Substitutions in a minibinder against a Rubrobacteraceae RNA-binding protein

The target is an RNA-binding protein from Rubrobacteraceae, or possibly one domain of it.

Target sequence: MRTMPGEAMLRVGNVRDEAAMESVRDALDRLGVNYEHVRSEPDDDRFPQTAFFYVPDDSAGDVERALAGLSGEHGFDAEVL

Starting binder sequence: MPTPEQIEDARDYVKFYERLLAKLELFRRFPGLTTPEAVRRYLRAARDLGEAVIRRIEFLERLA

The predicted pose of the binder on its target:
Amino acid sequence: MRTMPGEAMLRVGNVRDEAAMESVRDALDRLGVNYEHVRSEPDDDRFPQTAFFYVPDDSAGDVERALAGLSGEHGFDAEVL
Amino acid sequence: MPTPEQIEDARDYVKFYERLLAKLELFRRFPGLTTPEAVRRYLRAARDLGEAVIRRIEFLERLA
Repeated sequence: MRTMPGEAMLRVGNVRDEAAMESVRDALDRLGVNYEHVRSEPDDDRFPQTAFFYVPDDSAGDVERALAGLSGEHGFDAEVL
Repeated sequence: MPTPEQIEDARDYVKFYERLLAKLELFRRFPGLTTPEAVRRYLRAARDLGEAVIRRIEFLERLA
């Protein structure tokens, strides 16, 4: 499994719809970080929901800065733990 | 029947939960490393992980 040393958890709380979820994925894609969306189930469309991602530890600051810019627009709260 | 990979995915939530608990214990021992607001966010994350585990188990049950 992909529980690897050097990875952190990105928690994105209060993701209100698919558009907000897509904005999170787009931001991570634009950063070029190797992330993985850890889903409770493959097609979970129950909103609002909390999304969890593996992100590299050394990308945590960049991830937090990118998502902080989006949090006001979509109303989610994001943090790397 | 769930696959070994699907079962291992459920273990990821347990590992994250353990990391959150370890961080909360560190903050209890060394309060200067955190703020009350950060502790509240870690506790919310733990609650959210618990809910995610439940959803994951429900999904695995549907595959059985």

All structures and binding effects described here are computed predictions, not experimental measurements.

The first design is K15A+A38R, with one substitution in each binder helix. The starting binder has no reliable placement on the target, so Lys15 and Ala38 have no contacts to assign. The thing to know about this pair is that it greatly strengthens the predicted interaction, and it becomes the current lead. Arg38 hydrogen bonds to the backbone of target Leu81, while Ala15 only grazes target Tyr54. The arginine may supply an anchor, or losing the lysine may relieve crowding, but the two effects cannot be separated.

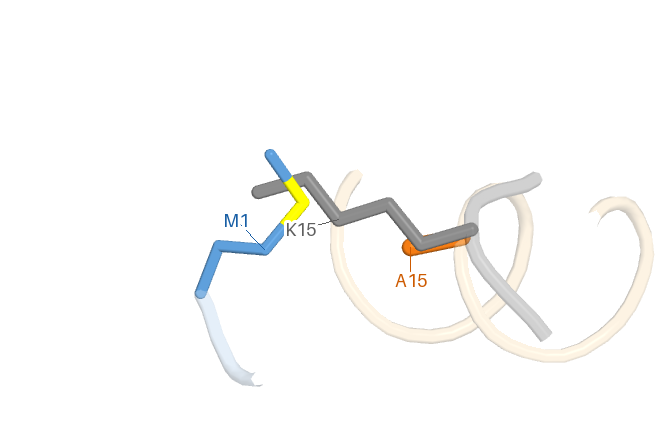
K15A near target Met1, with the old binder laid onto the new pose, the old side chain in gray, the new one in orange and the target residue in blue. These views use one predicted model apiece and draw its polar contacts as dashes; a bond that most other predictions lack is treated as absent in the text.

L20G removes a helix 1 side chain that rests against target Met9. In the model, it appears to compromise binding severely, and the binder loses its defined position. Glycine probably costs both a hydrophobic contact and some helix stability.

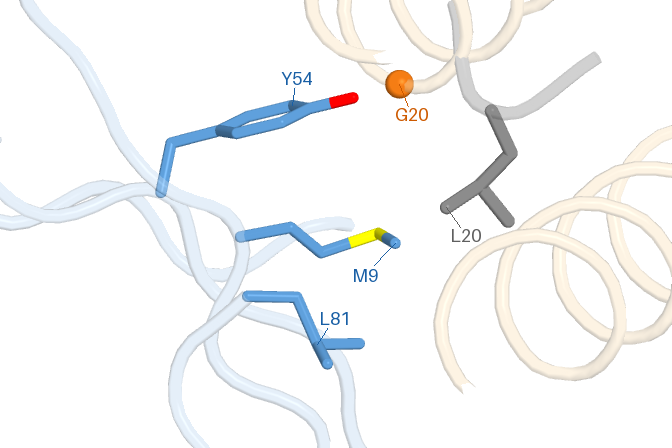
L20G beside target Met9, Tyr54 and Leu81.

R19Y changes the neighboring arginine, which lies against target Met9 and Tyr54. If it is applied, binding is expected to fall sharply. No convincing complex forms, suggesting that a rigid ring cannot follow the path of the long, flexible arginine.

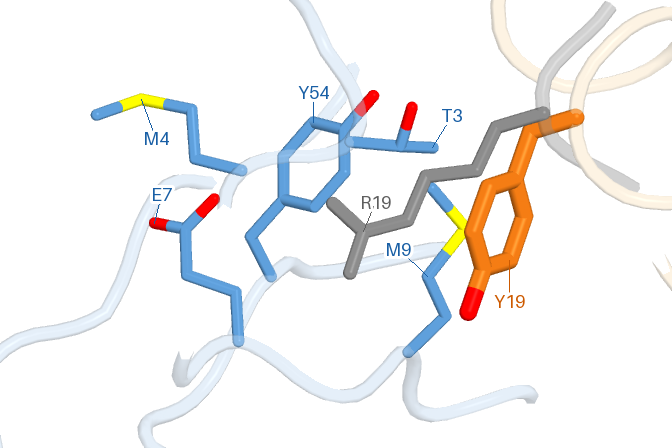
R19Y with target Met4, Glu7, Met9 and Tyr54.

L49A+R55E alters helix 2, where Leu49 contacts target Phe52 and Arg55 sits near the like charge of target Arg46. The point here is that the pair greatly weakens the predicted interaction, leaving no dependable pose. Glutamate might be expected to suit Arg46, but any such benefit fails to offset the cost of the combination.

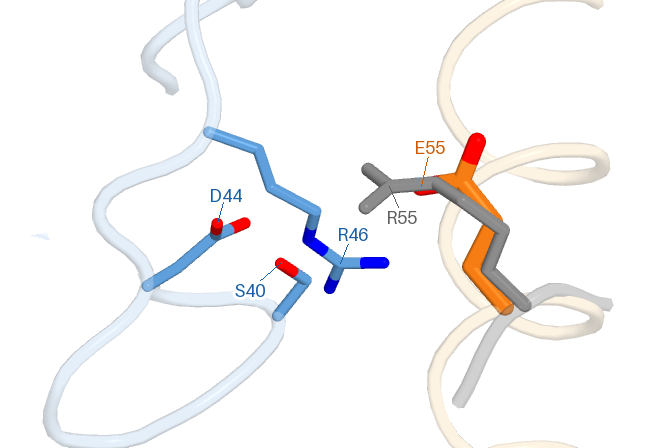
R55E near target Ser40, Asp44 and Arg46, with the variant laid onto the earlier pose.

Y13V replaces a helix 1 tyrosine that spans target Val38, Arg39, Ser40 and Phe52. By the calculation, it appears to damage binding badly, and the placement becomes uncertain. Valine is short and branches close to the backbone, so it may both reach poorly and destabilize the helix.

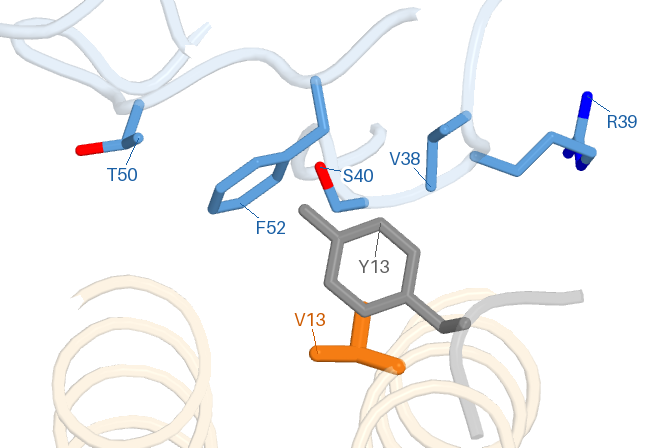
Y13V facing target Val38, Arg39, Ser40 and Phe52.

F59L changes a phenylalanine late in helix 2 that has no persistent target contact. With it, predicted binding goes up, and F59L joins the current lead. Leu59 makes no lasting contact in this model either, but the neighbors of target Ser40 change. Binder Asp9 now touches it and hydrogen bonds to its backbone, while binder Tyr13 and Arg56 let go. A small adjustment in how the helices sit is plausible, though the contacts do not clearly explain the gain.

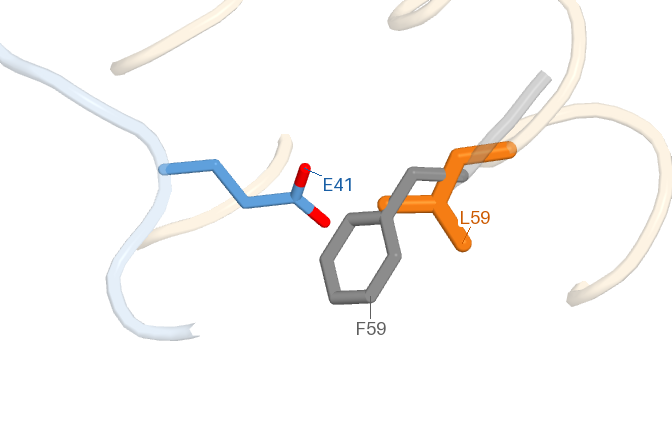
F59L near target Glu41.

R41D+Y42M changes two adjacent helix 2 residues. Arg41 forms a salt bridge with target Glu64, lies against Glu79 and hydrogen bonds to the Val80 backbone, while Tyr42 contacts target Met9 and Leu81. What matters is that the predicted interaction becomes far weaker, with no settled pose. Aspartate near two glutamates is probably repelled, and methionine may replace the ring poorly, but neither is tested alone.

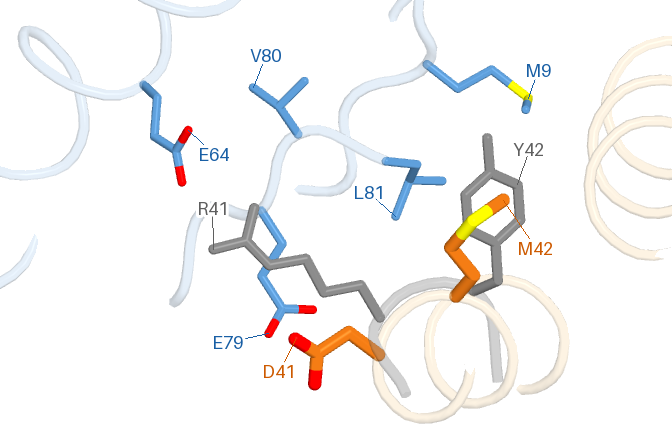
R41D+Y42M laid onto the earlier pose, with target Met9, Glu64, Glu79, Val80 and Leu81.

L49A, now by itself, shortens the leucine that meets target Phe52. The model indicates that it compromises binding. Ala49 still touches Phe52, but binder Asp48 loses its hydrogen bond to target Thr50. A larger side chain probably covers the ring better and steadies its neighbors. The loss is milder than with L49A+R55E, hinting that R55E does harm too, although the backgrounds differ.

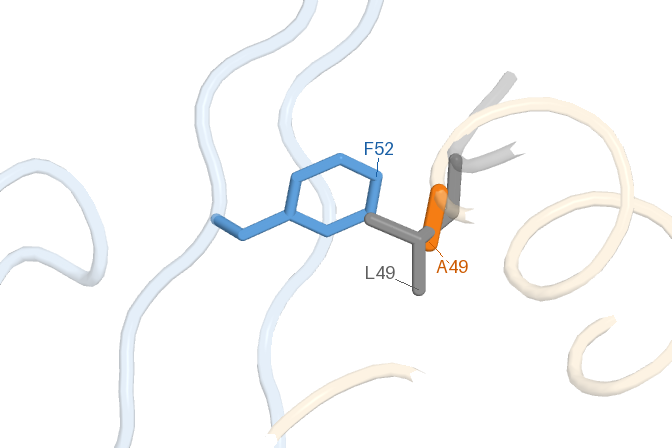
L49A against target Phe52.

Q6N+A45G shortens Gln6, which has no regular partner on the target, and removes the Ala45 methyl group that sits on target Leu81. If both are applied, computed binding drops steeply, and the binder cannot be placed reliably. Glycine in the middle of helix 2 is the likelier cause, though asparagine also favors helices less than glutamine does.

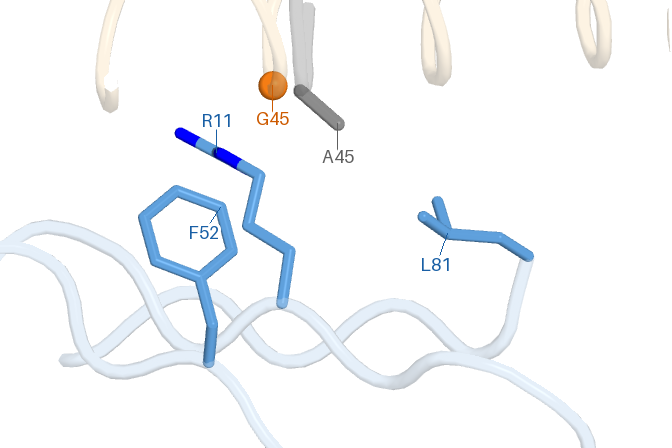
A45G laid onto the earlier pose, with target Arg11, Phe52 and Leu81.

L20F puts a ring in place of the leucine on target Met9. The main finding is a much weaker predicted interaction, again without a well-defined complex. Since glycine also fails here, the position seems to need a particular size and shape as well as hydrophobicity.

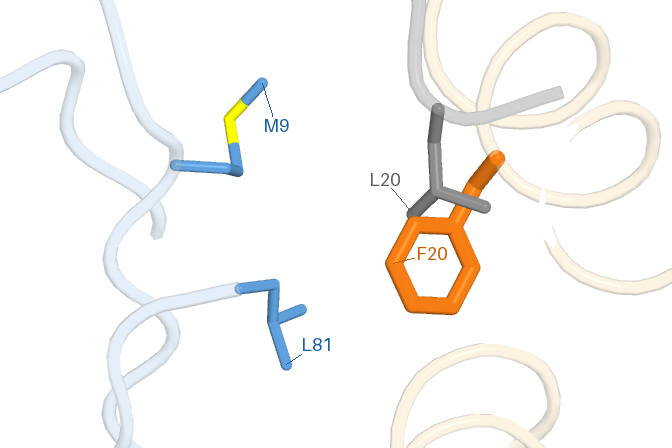
L20F beside target Met9 and Leu81.

D9Q replaces the helix 1 aspartate that touches target Ser40 and bonds to its backbone. In the model it appears neutral, and the current lead keeps Asp9. Gln9 and binder Glu5 both meet target Pro42, and binder Tyr13 regains Ser40, so the new packing may roughly repay the lost hydrogen bond.

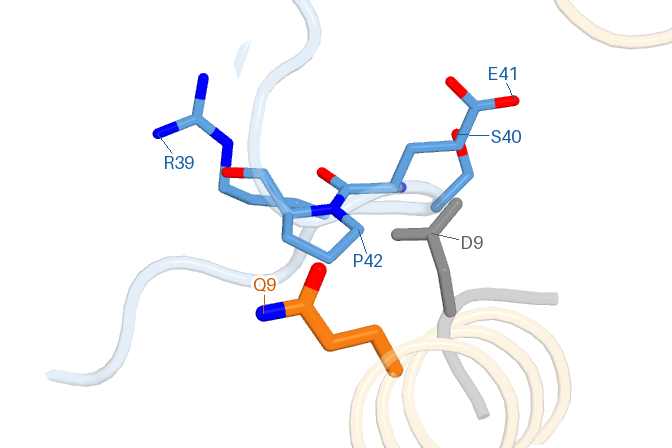
D9Q along target Arg39, Ser40, Glu41 and Pro42.

Q6A+F16V changes the unengaged Gln6 along with Phe16, whose ring sits among target Met9, Val38, Phe52 and Tyr54. With this pair, binding is predicted to go down. Ala6 stays unengaged, and Val16 retains only Met9. Binder Asp9 and Arg19 lose hydrogen bonds to the target backbone, and binder Tyr13 leaves Phe52. New contacts with target Arg11 and Arg46 do not compensate. An underfilled hydrophobic patch is the likely problem, although F16V is not isolated.

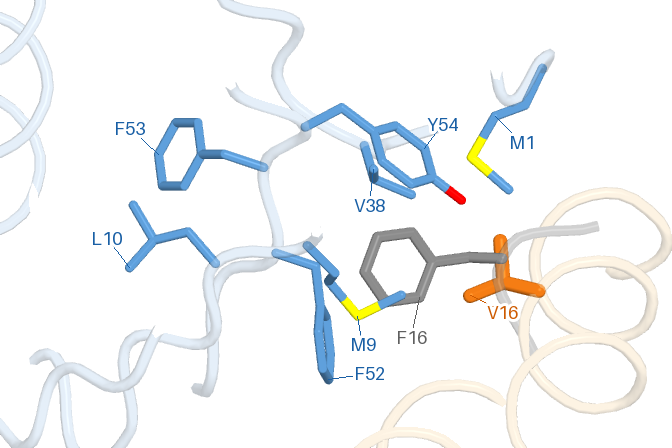
F16V among target Met9, Val38, Phe52 and Tyr54.

R44K exchanges a helix 2 arginine that pairs with target Glu79, close to the positive target Arg11. The thing to note is that it weakens the predicted interaction. Lys44 keeps that salt bridge, adds one to target Asp77 and presses against Arg11. Elsewhere, binder Arg56 pairs with target Glu41, while binder Asp9 releases target Ser40. That release or the contact between like charges may be responsible, but the contacts give no clear answer.

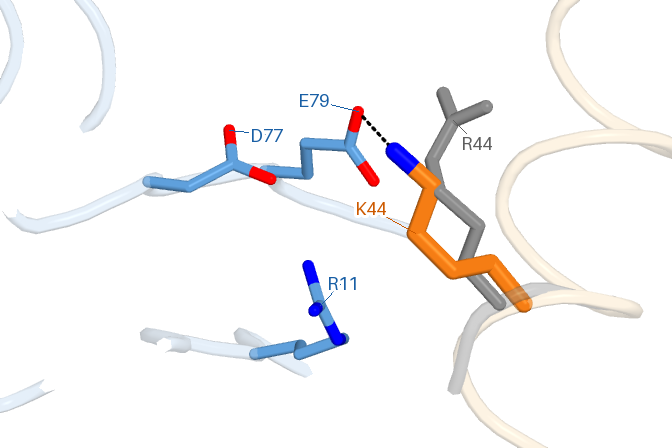
R44K with target Arg11, Asp77 and Glu79.

Y13L returns to the tyrosine, which now contacts target Val38, Arg39 and Phe52. By the calculation, it appears to boost binding greatly, and it is carried into the current lead. Leu13 itself only brushes target Val38, Arg39 and Ser40. Binder Ala52 now meets Ser40 as binder Asp9 leaves it, binder Arg55 gains a salt bridge with target Glu41, and binder Asp12 approaches the like charge of target Glu36. Removing the ring may let helix 2 settle against this loop, with leucine preserving the reach and helical preference that valine lacks.

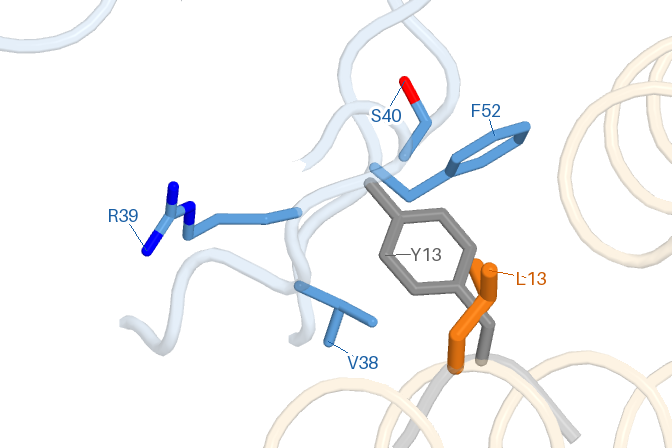
Y13L facing target Val38, Arg39, Ser40 and Phe52.

L49M gives a more flexible side chain to the position on target Phe52. If it is applied, predicted binding stays about flat, and Leu49 is retained. Met49 holds the same contact, while binder Arg44 and Ala45 gain packing against target Arg11. Methionine apparently provides the nonpolar bulk that alanine cannot.

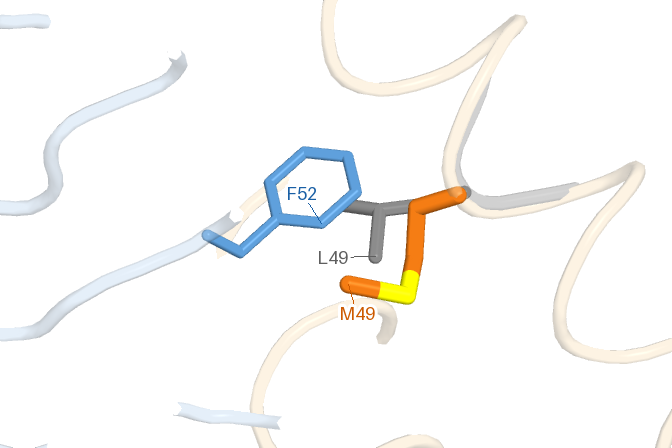
L49M against target Phe52.

F16W enlarges the ring lying among target Met9, Val38, Phe52 and Tyr54. The result to remember is that it greatly weakens the modelled interaction. Trp16 contacts target Thr3, Met9 and Tyr54 and hydrogen bonds to Tyr54, but gives up Val38 and Phe52. Binder Arg19 also loses its hold on target Glu7 and Met9. The indole seems too large to sit as phenylalanine does, just as valine seems too small.

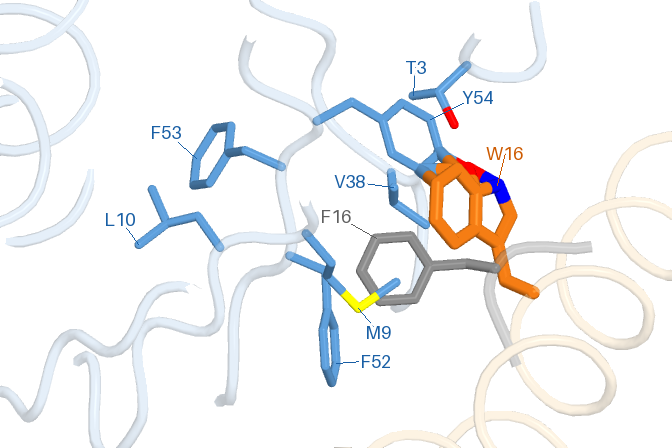
F16W among target Thr3, Met9, Val38, Phe52 and Tyr54.

R41K replaces the arginine that engages target Glu64, Glu79 and the Val80 backbone. In the prediction it appears neutral, so the current lead is unchanged. Lys41 keeps the Glu64 salt bridge and Glu79 packing without the backbone bond. Binder Phe16 also reaches target Phe53, and binder Glu37 is no longer close to Glu79. Positive charge probably matters more here than the hydrogen bond, which fits the loss with R41D+Y42M.

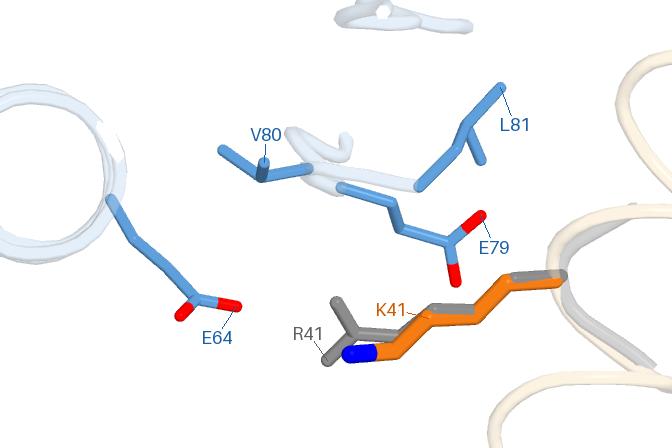
R41K with target Glu64, Glu79, Val80 and Leu81.

The best design overall is Y13L+K15A+A38R+F59L, which has a confidently modelled interface and is predicted to bind far better than the starting binder.

Final binder sequence: MPTPEQIEDARDLVAFYERLLAKLELFRRFPGLTTPERVRRYLRAARDLGEAVIRRIELLERLA

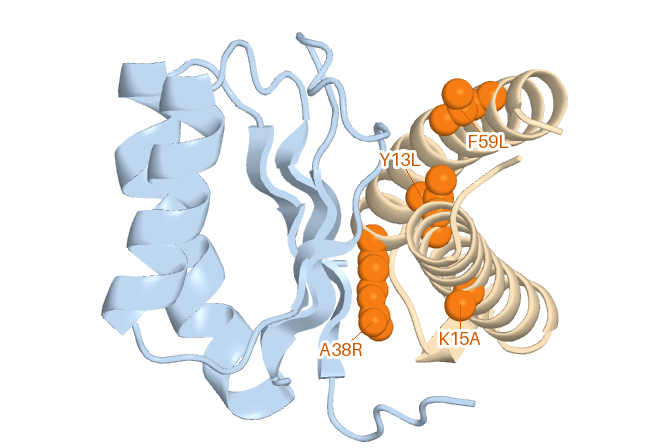
The final complex, with the target in pale blue, the binder in pale orange and the side chains of Y13L+K15A+A38R+F59L as orange spheres.

The predictions favor closely fitted hydrophobic side chains over the target's strands. On the binder, that means phenylalanine at 16 for target Met9, Val38, Phe52 and Tyr54, leucine at 20 for Met9, and leucine or methionine at 49 for Phe52. Binder Tyr42 and Ala45 cover target Leu81 and seem worth keeping, though each is changed only in a pair. Leucine is preferred at binder position 13, despite its light contact, and at 59, where it meets target Pro42 in the final model.

Around this center, the predictions favor positive binder residues: Arg19 reaching the backbone of target Met4 and Glu7, arginine or lysine at 41 for target Glu64, and arginine at 44 for target Glu79. Ala15 with Arg38, and Arg55 opposite target Glu41, have support only from paired substitutions. The models disfavor glycine in the contacting helices, tyrosine at 19, valine at 13, alanine at 49, a marked size change at 16 or 20, and probably acidic residues at 41 and 55.